The target is an Arm DNA-binding domain-containing protein from Mucilaginibacter, possibly just one domain of it: MKTSQSFGVHFSIKKGREKEDGKTKVYASVTVNKEKVIIALPHFVNAESWDKGRGCVKVRLPEAKESNTYLEQVRFTITTY

The starting binder is a nanobody of 122 residues: QVQLQESGGGSVQPGGSLTLSCAASGYTFIIAVMGWFRQAPGKENEGVAAISIILGYTTYADSVKGRFTISRDNAKDTVYLRMNSLKPEDTAIYYCASSNYYEGPNFEPKYWGQGTQVTVSS

Predicted starting complex, target first:
């Protein structure tokens, strides 16, 4: 059990919290067993560029590479903890 | 059953240092948001510092930035508040607190410790 721990990791933004430039903060929702934590990340994205279903920046957009690489690094950090 | 147990409080002269500890039990420590609040006599409770255990992100109240450091020891399920350059206005009961939401030092705690007194006086 200690050597195999399942983590659910999902990223989201919150509606109505956009800055003047349209950027909003990304949140990580982390679930371990039946317990959950929500963590504000030090990362901002264009709310209009967000793919809610995938939990990332829309992959065809030029800004997607930077943001989605960062998000996958966060996911990796959490799941290898 | 979640339990938070503070220790390390005491009396110190201005300019001195103390380190508070908070041992946590009864939940999955790795996903906790933990922090410290304080309440001085006649004043409202204020958030001092918070840490996301799994990511190690820290935040501080402006009044303590540069003087206080929050840290974690995941092997002991413990967080610490190292307090340097203490001033009389830091005199308060310090409470360890835990939540499942991290955004800043004034988070909304779900669980509280019983508190430990810190007194800074000549």
């Amino acid at each position: 059990m200690k050597t195999s721990q399942s983590f659910g990791v999902h990223f989201s933004i919150k509606k109505g919290r956009e800055k003047e430039d349209g950027k909003t903060k990304v949140y990580a929702s982390v679930t371990v067993n039946k317990e959950k934590v929500i963590i504000a990340l030090p990362h901002f994205v264009n709310a209009e560029s967000w793919d809610k279903g995938r939990g990332c920046v829309k992959v065809r957009l030029p800004e997607a590479k930077e943001s989605n690489t960062y998000l996958e690094q966060v996911r990796f950090t959490i799941t290898t903890y | 059953q979640v339990q938070l147990q503070e220790s390390g409080g005491g009396s110190v002269q201005p300019g001195g240092s103390l380190t508070l500890s908070c041992a946590a039990s009864g939940y999955t420590f790795i996903i906790a948001v933990m922090g410290w609040f304080r309440q001085a006599p006649g004043k409202e409770n204020e958030g001092v510092a918070a840490i996301s255990i799994i990511l190690g992100y820290t935040t501080y109240a402006d009044s303590v930035k540069g003087r206080f450091t929050i840290s974690r020891d995941n092997a002991k399920d413990t967080v610490y508040l190292r307090m340097n350059s203490l001033k009389p206005e830091d005199t308060a009961i310090y409470y360890c607190a835990s939540s499942n939401y991290y955004e800043g030092p004034n988070f909304e705690p779900k669980y509280w410790g019983q508190g430990t007194q810190v007194t800074v006086s000549s």

I number residues sequentially along each chain, without an antibody scheme. The structures and effects I describe all come from a structural model, so they are plausible predictions that no experiment has checked.

Let's look at the site. The target offers a strand running through K36, V37, I38, I39 and A40, with V32, E35, L41 and P42 nearby, and a helical face bearing V74, T77 and I78, followed by Y81. The binder's CDR3 lies along the strand, where N100 and Y102 form backbone hydrogen bonds with the target's I38 and A40. Its Y101 reaches the target's K14, and its E103 meets the target's R17, K25 and Y27. From CDR2, I54 and L55 cover the hydrophobic surface between strand and helix, while CDR1 sits near the target's E35 and Y81.

Each step makes one or more swaps in the binder and compares the result with the best design so far, which I call the reference.

We begin with I31R, in CDR1, whose predicted binding underperforms the reference. The isoleucine rests against the target's V32, E35, K36 and V37, and with arginine the model cannot settle on a placement for the binder. Arginine might seem a good partner for E35, but as CDR1 sits at present, the position probably calls for a compact hydrophobic group. We keep the starting design.

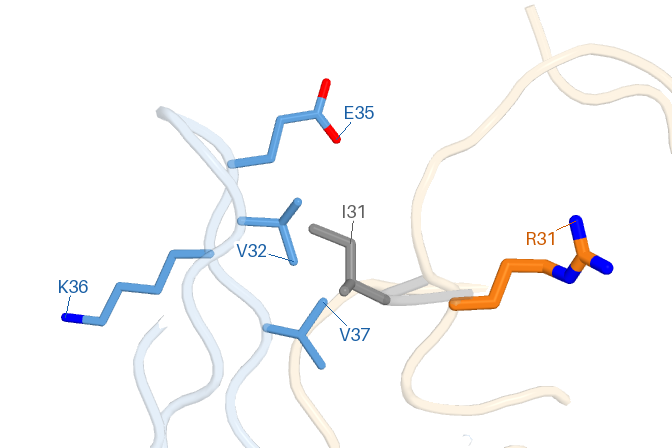
The I31R swap beside target V32, E35, K36 and V37, with the old side chain gray, the new one orange and the target's residues blue. These views use one predicted model apiece and draw its polar contacts as dashes; a bond that most other predictions lack is treated as absent in the text.

Next come I31Y, Y57W and E103F together, and my read is probably a large loss in affinity. Each CDR receives a new aromatic ring. One replaces the isoleucine near the target's V37, another enlarges the side chain over its L41 and P42, and the third removes the binder's salt bridges to R17 and K25. No reliable complex emerges, so I cannot divide the blame among them.

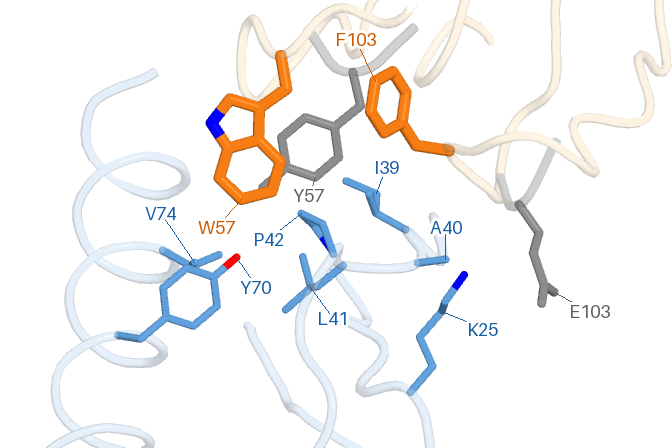
Y57W and E103F, with target residues including K25, A40, L41 and P42.

For binding to the target, T28D is predicted to be neutral. This CDR1 threonine hydrogen-bonds to the target's E35, whereas aspartate puts a negative charge next to that glutamate. You might expect a penalty, but perhaps water screens the repulsion and the original bond contributes little. The threonine stays.

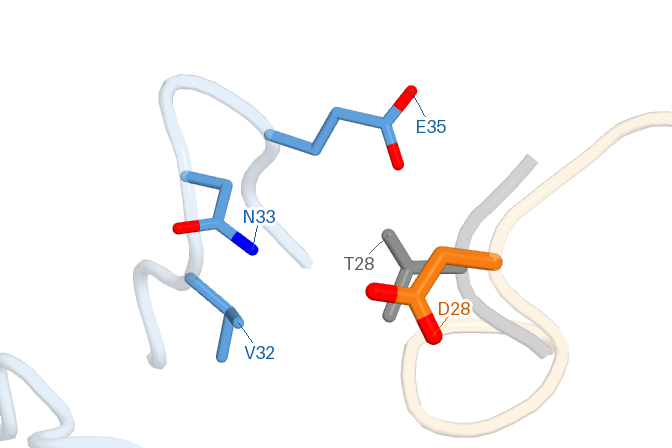
T28D near target V32, N33 and E35.

Here we examine Y57L, in CDR2, and modelled binding is enhanced by it. Tyrosine contacts the target's L41 and P42, while leucine keeps only P42. Both partners are nonpolar, so a smaller aliphatic side chain may fit more comfortably, although the contacts alone do not explain the gain. The design with L57 becomes the reference.

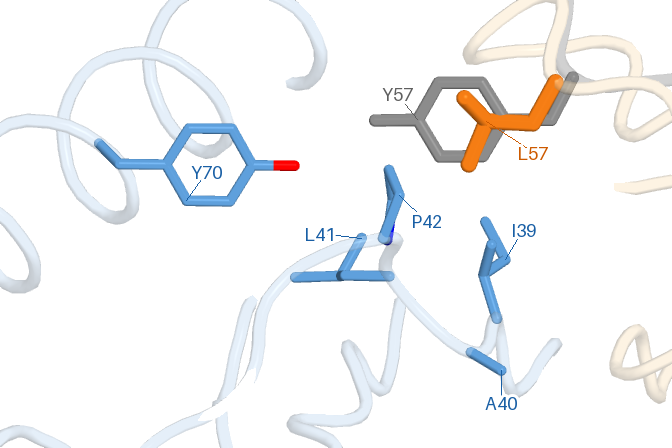
Y57L with target L41, P42 and their neighbors.

With N100G on the binder, predicted affinity falls far below the reference. N100 in CDR3 pairs its backbone with that of the target's I38, and the glycine variant has no dependable docked position. Glycine can make the same backbone bond in principle, so I suspect its flexibility unsettles a stretch that needs to lie flat along the strand. We keep the asparagine.

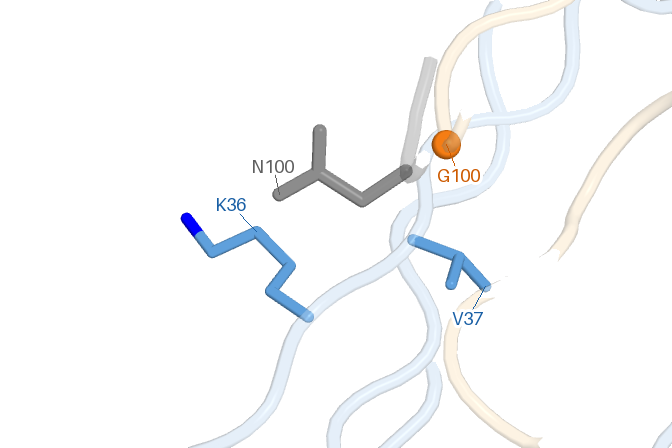
N100G beside target K36 and V37.

The variant combining I31L, I53F and Y101F is predicted to underperform the reference by a wide margin. In the reference, I31 contacts the target's V32, E35 and V37, I53 just grazes its Y81, and Y101 lies against its I38. The swaps preserve hydrophobic character, but they move a branch, add a ring and remove a hydroxyl, and the model can no longer place the binder with confidence. Shape may matter at one or more of these positions, though this step cannot say which.

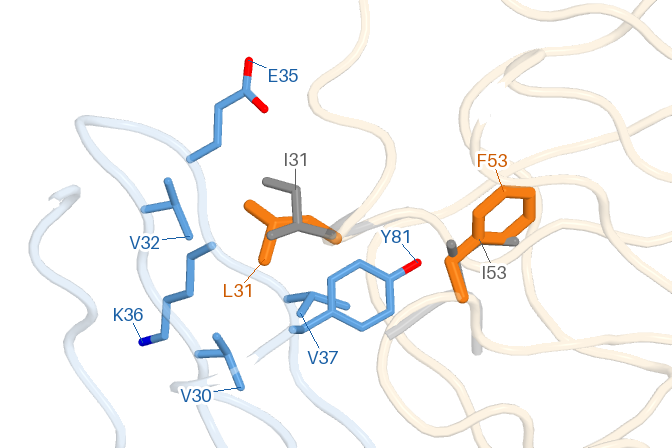
I31L and I53F, with target residues including V32, E35, V37 and Y81.

My read on A32S, in CDR1, is probably a gain in affinity. Alanine has no consistent partner, while serine brushes the target's V37, and the binder's S52 now settles against the target's I39. Such a light touch is unlikely to be the whole explanation, so I infer that the small polar side chain helps the loops seat themselves along the strand. We carry S32 forward.

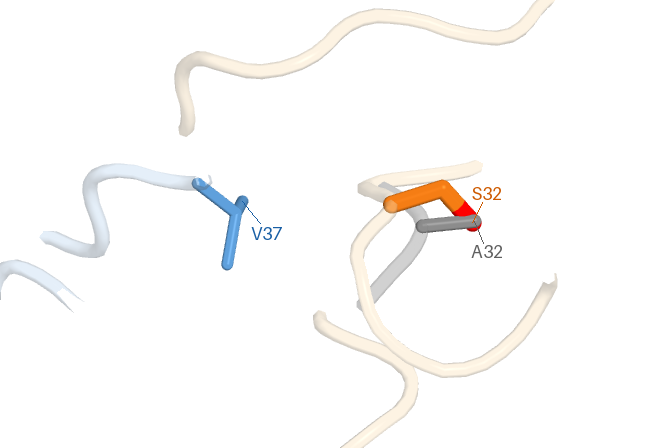
A32S next to target V37.

For binding to the target, I30R is expected to be detrimental. This CDR1 isoleucine lies against the target's F7 and Y81, and arginine retains only Y81. The binder's N100 gains a contact with V37, but its I31 lets go of K36 and its S52 of I39. In this setting, arginine seems to give up hydrophobic contact without finding a partner for its charge. The reference is unchanged.

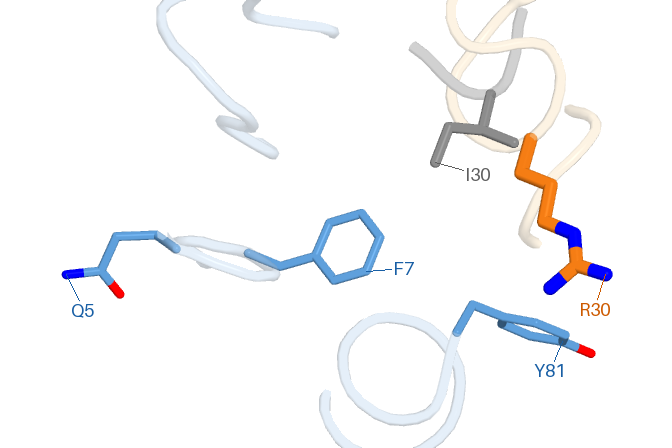
I30R with target Q5, F7 and Y81.

Now we examine Y27N, I30R and E103T together, and modelled binding is diminished. The binder's position 27 has no steady contact before or after. R30 leaves the aromatic pair and forms a salt bridge with the target's E35, but the binder's T28 loses its bond to that glutamate, and I31 comes away from V32 and E35. In CDR3, threonine gives up the glutamate's hold on the target's Y27 and only skims A40. The new salt bridge apparently does not cover these losses, and we keep none of the swaps.

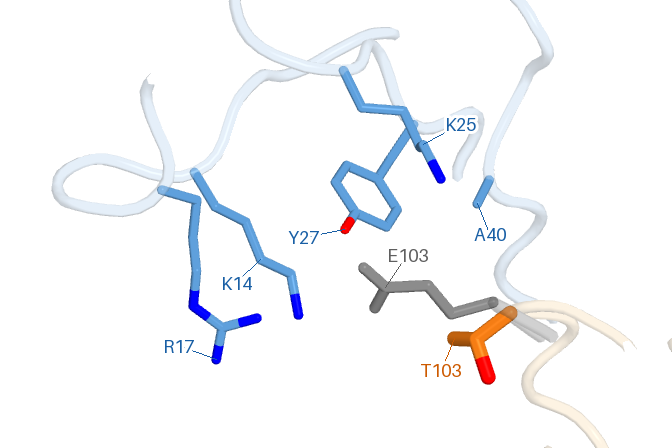
E103T with target K14, R17, K25, Y27 and A40.

With I30R, V33A and Y101I on the binder, predicted affinity rises above the reference. R30 leaves the target's F7 and Y81 and lightly touches V37, while A33 gives up the valine's faint contact with V37. I101 stays against the target's I38 but cannot make the tyrosine's hydrogen bond to K14.

Notice how CDR1 rearranges. Its T28 releases the target's E35, and its I31 releases V32 and E35. In exchange, the binder's F29 takes up V32, and S32 presses against V37 and hydrogen-bonds to the backbone of I38. The smaller residue at 33 may make room for this, but no variant tests it alone. All three swaps enter the reference, including an arginine that was unfavorable by itself.

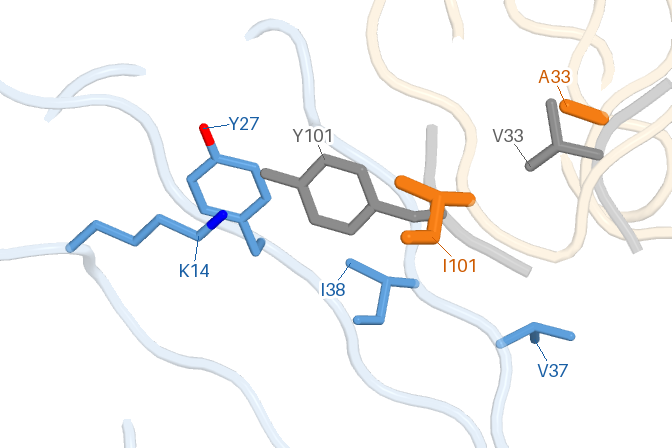
Y101I and V33A, with target K14, Y27, V37 and I38.

The variant with Y27N, T28M and I31R, all in CDR1, outperforms the reference in predicted binding. None of the outgoing residues has a steady contact at this point. N27 now hydrogen-bonds to the target's E35 and M28 grazes its Y81, although S32 loses its backbone partner at I38. R31 makes no steady contact either. Recall that I31R was unfavorable when position 31 lay against the target; with the loop rearranged, there is presumably space for it. The credit belongs to the group, and we carry all three forward.

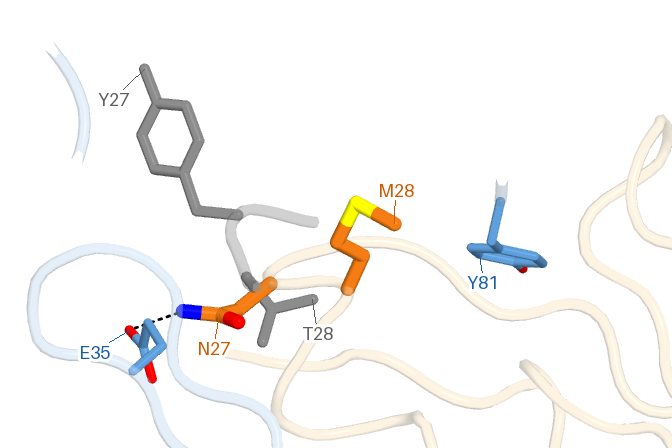
Y27N and T28M near target E35 and Y81, with the old binder laid onto the new pose.

Then we have N27Y, I54H and L55W, and my read is probably a steep drop in affinity. The binder's N27 was bonded to the target's E35. Its I54 was resting on I39, I78 and Y81, and its L55 on I39, V74 and T77. With the swaps, the model finds no convincing arrangement. A polar histidine and a bulky tryptophan plausibly suit this hydrophobic patch poorly, but the change in CDR1 could contribute too. The reference stands.

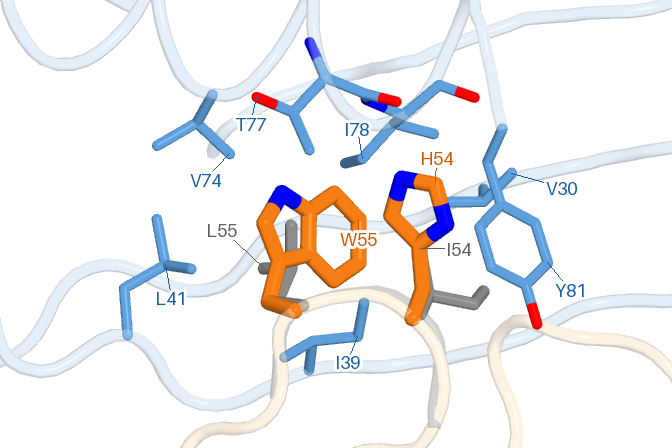
L55W and I54H with target residues including I39, V74, T77, I78 and Y81, the variant laid onto the earlier design's pose.

For binding to the target, L55F alone is predicted to be strongly detrimental. Phenylalanine keeps the contact with the target's I39 but trades V74 and T77 for I78. Its neighbors suffer as well: the binder's I54 loses I39 and I78, and L57 loses a contact it had regained with the target's L41. I infer that the rigid ring props CDR2 away from a surface that leucine fits closely. We stay with leucine.

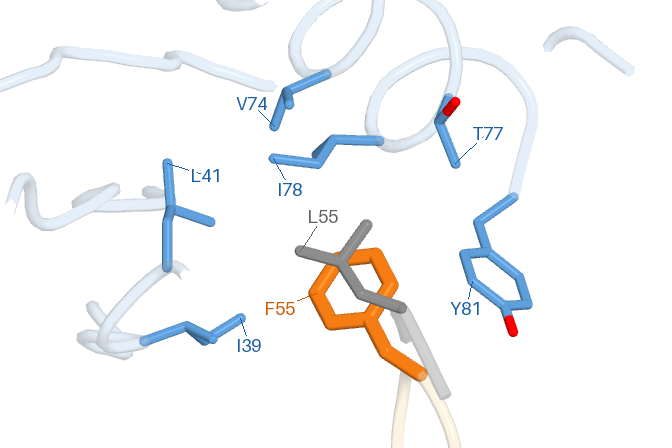
L55F among target I39, L41, V74, T77, I78 and Y81.

Here we examine I101Y, which restores the original CDR3 residue, and modelled binding is essentially unaffected. Tyrosine keeps the contact with the target's I38 and recovers the hydrogen bond to K14, and the binder's E103 regains a salt bridge with K25. These polar contacts may be worth little more than the bonds to water they replace. The result also suggests that Y101I did not drive the earlier gain. I101 remains.

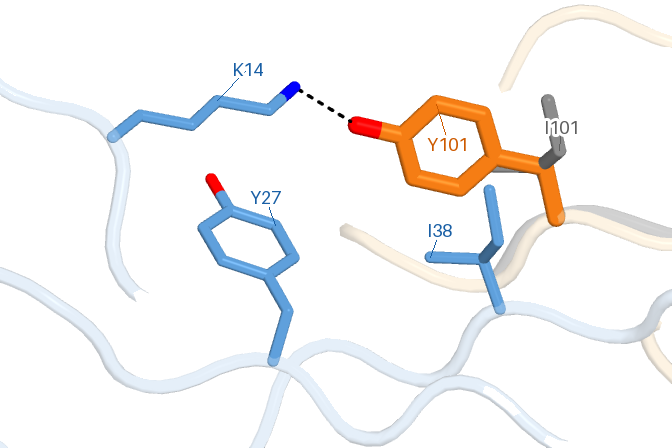
I101Y with target K14, Y27 and I38.

With I101Q on the binder, predicted affinity roughly matches the reference. Glutamine lies against the target's I38 just as isoleucine does, presumably using the nonpolar part of its side chain. An aliphatic, an aromatic and a polar residue all serve about equally here, and the reference stays as it is.

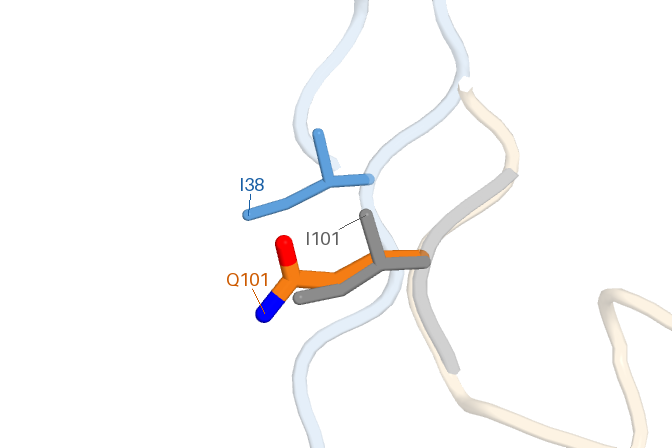
I101Q beside target I38.

The variant with L55Y, N100F and Y102I falls far short of the reference in predicted binding. It puts another ring where leucine meets the target's I39, V74 and T77. It also replaces both strand-pairing residues: N100, bonded to the backbone of the target's K36 and I38, and Y102, bonded to I38 and A40 with its side chain against I39. The model gives no trustworthy complex. That agrees with the earlier swaps at 55 and 100, but says little about Y102 by itself.

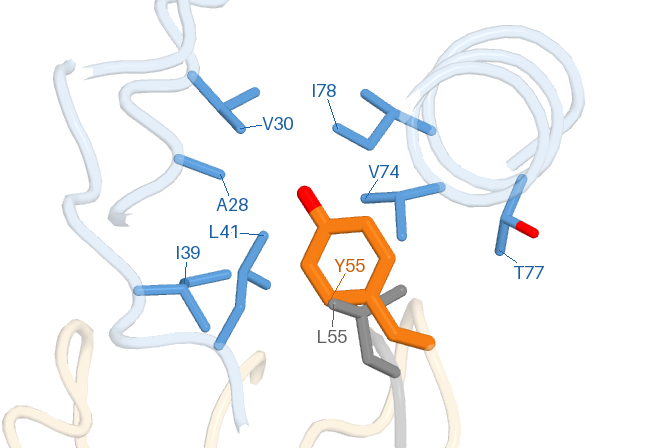
L55Y with target residues including I39, L41, V74, T77 and I78.

My read on S32I, S52W and L55F together is probably a large loss in affinity. In the reference, S32 sits against the target's V37, S52 just reaches its I39, and L55 spans I39, V74 and T77. All three grow larger, and the binder's placement becomes uncertain. Crowding is a reasonable guess, but L55F is very costly alone, so we cannot judge the serine swaps separately. None is kept.

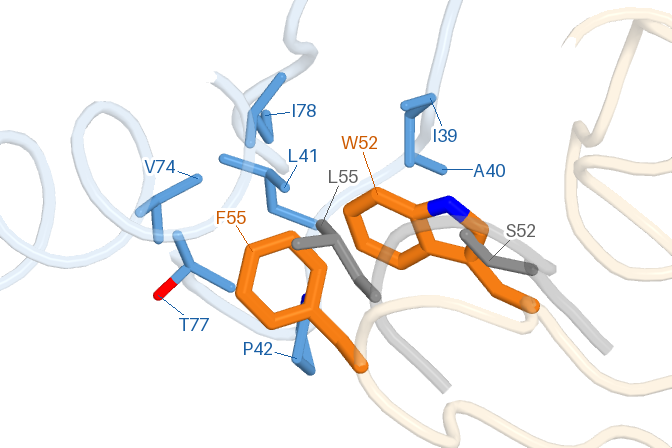
L55F and S52W, with target residues including I39, L41, P42, V74 and I78.

The best design overall therefore carries Y27N, T28M, I30R, I31R, A32S, V33A, Y57L and Y101I. It is predicted to bind far better than the starting nanobody, and the model is confident of its interface. Its sequence is: QVQLQESGGGSVQPGGSLTLSCAASGNMFRRSAMGWFRQAPGKENEGVAAISIILGLTTYADSVKGRFTISRDNAKDTVYLRMNSLKPEDTAIYYCASSNIYEGPNFEPKYWGQGTQVTVSS

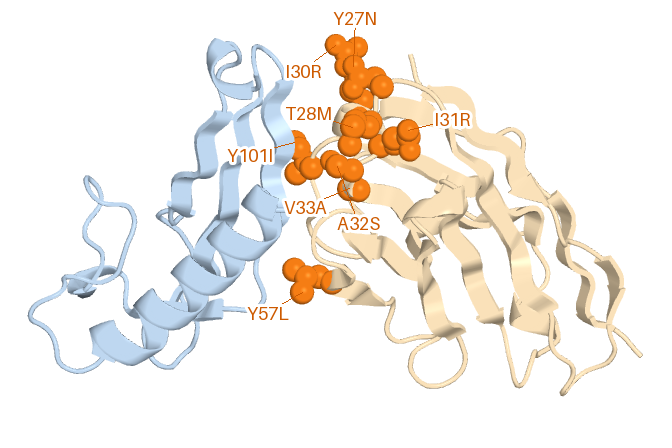
The whole final complex, with the target pale blue, the binder pale orange and the side chains that differ from the start as orange spheres.

So what does this target want from a binder? The predictions favor a CDR3 that pairs with the exposed strand, with N100 and Y102 holding the backbone of the target's I38 and A40. E103 meets the target's Y27 and A40, though it was never swapped alone. Position 101 lies against the target's I38 and accepts isoleucine, tyrosine or glutamine.

In CDR2, they favor medium-sized aliphatic side chains: I54 and L55 over the target's I39 and the helix, and L57 against its L41 and P42. The framework's N74 adds a hydrogen bond to the target's Y81. In CDR1, they favor a small serine at 32 beside the target's V37, F29 against its V32, E35 and V37, and polar partners for E35, supplied in the final complex by a hydrogen bond from N27 and a salt bridge from R30.

The predictions argue against an aromatic ring at the binder's position 55, glycine at 100, and adding bulk at several contact positions at once. They also argue against placing arginine alone at 30 or 31 while those positions lie against the target's hydrophobic residues. Both arginines are accommodated only alongside other swaps, in a rearranged CDR1.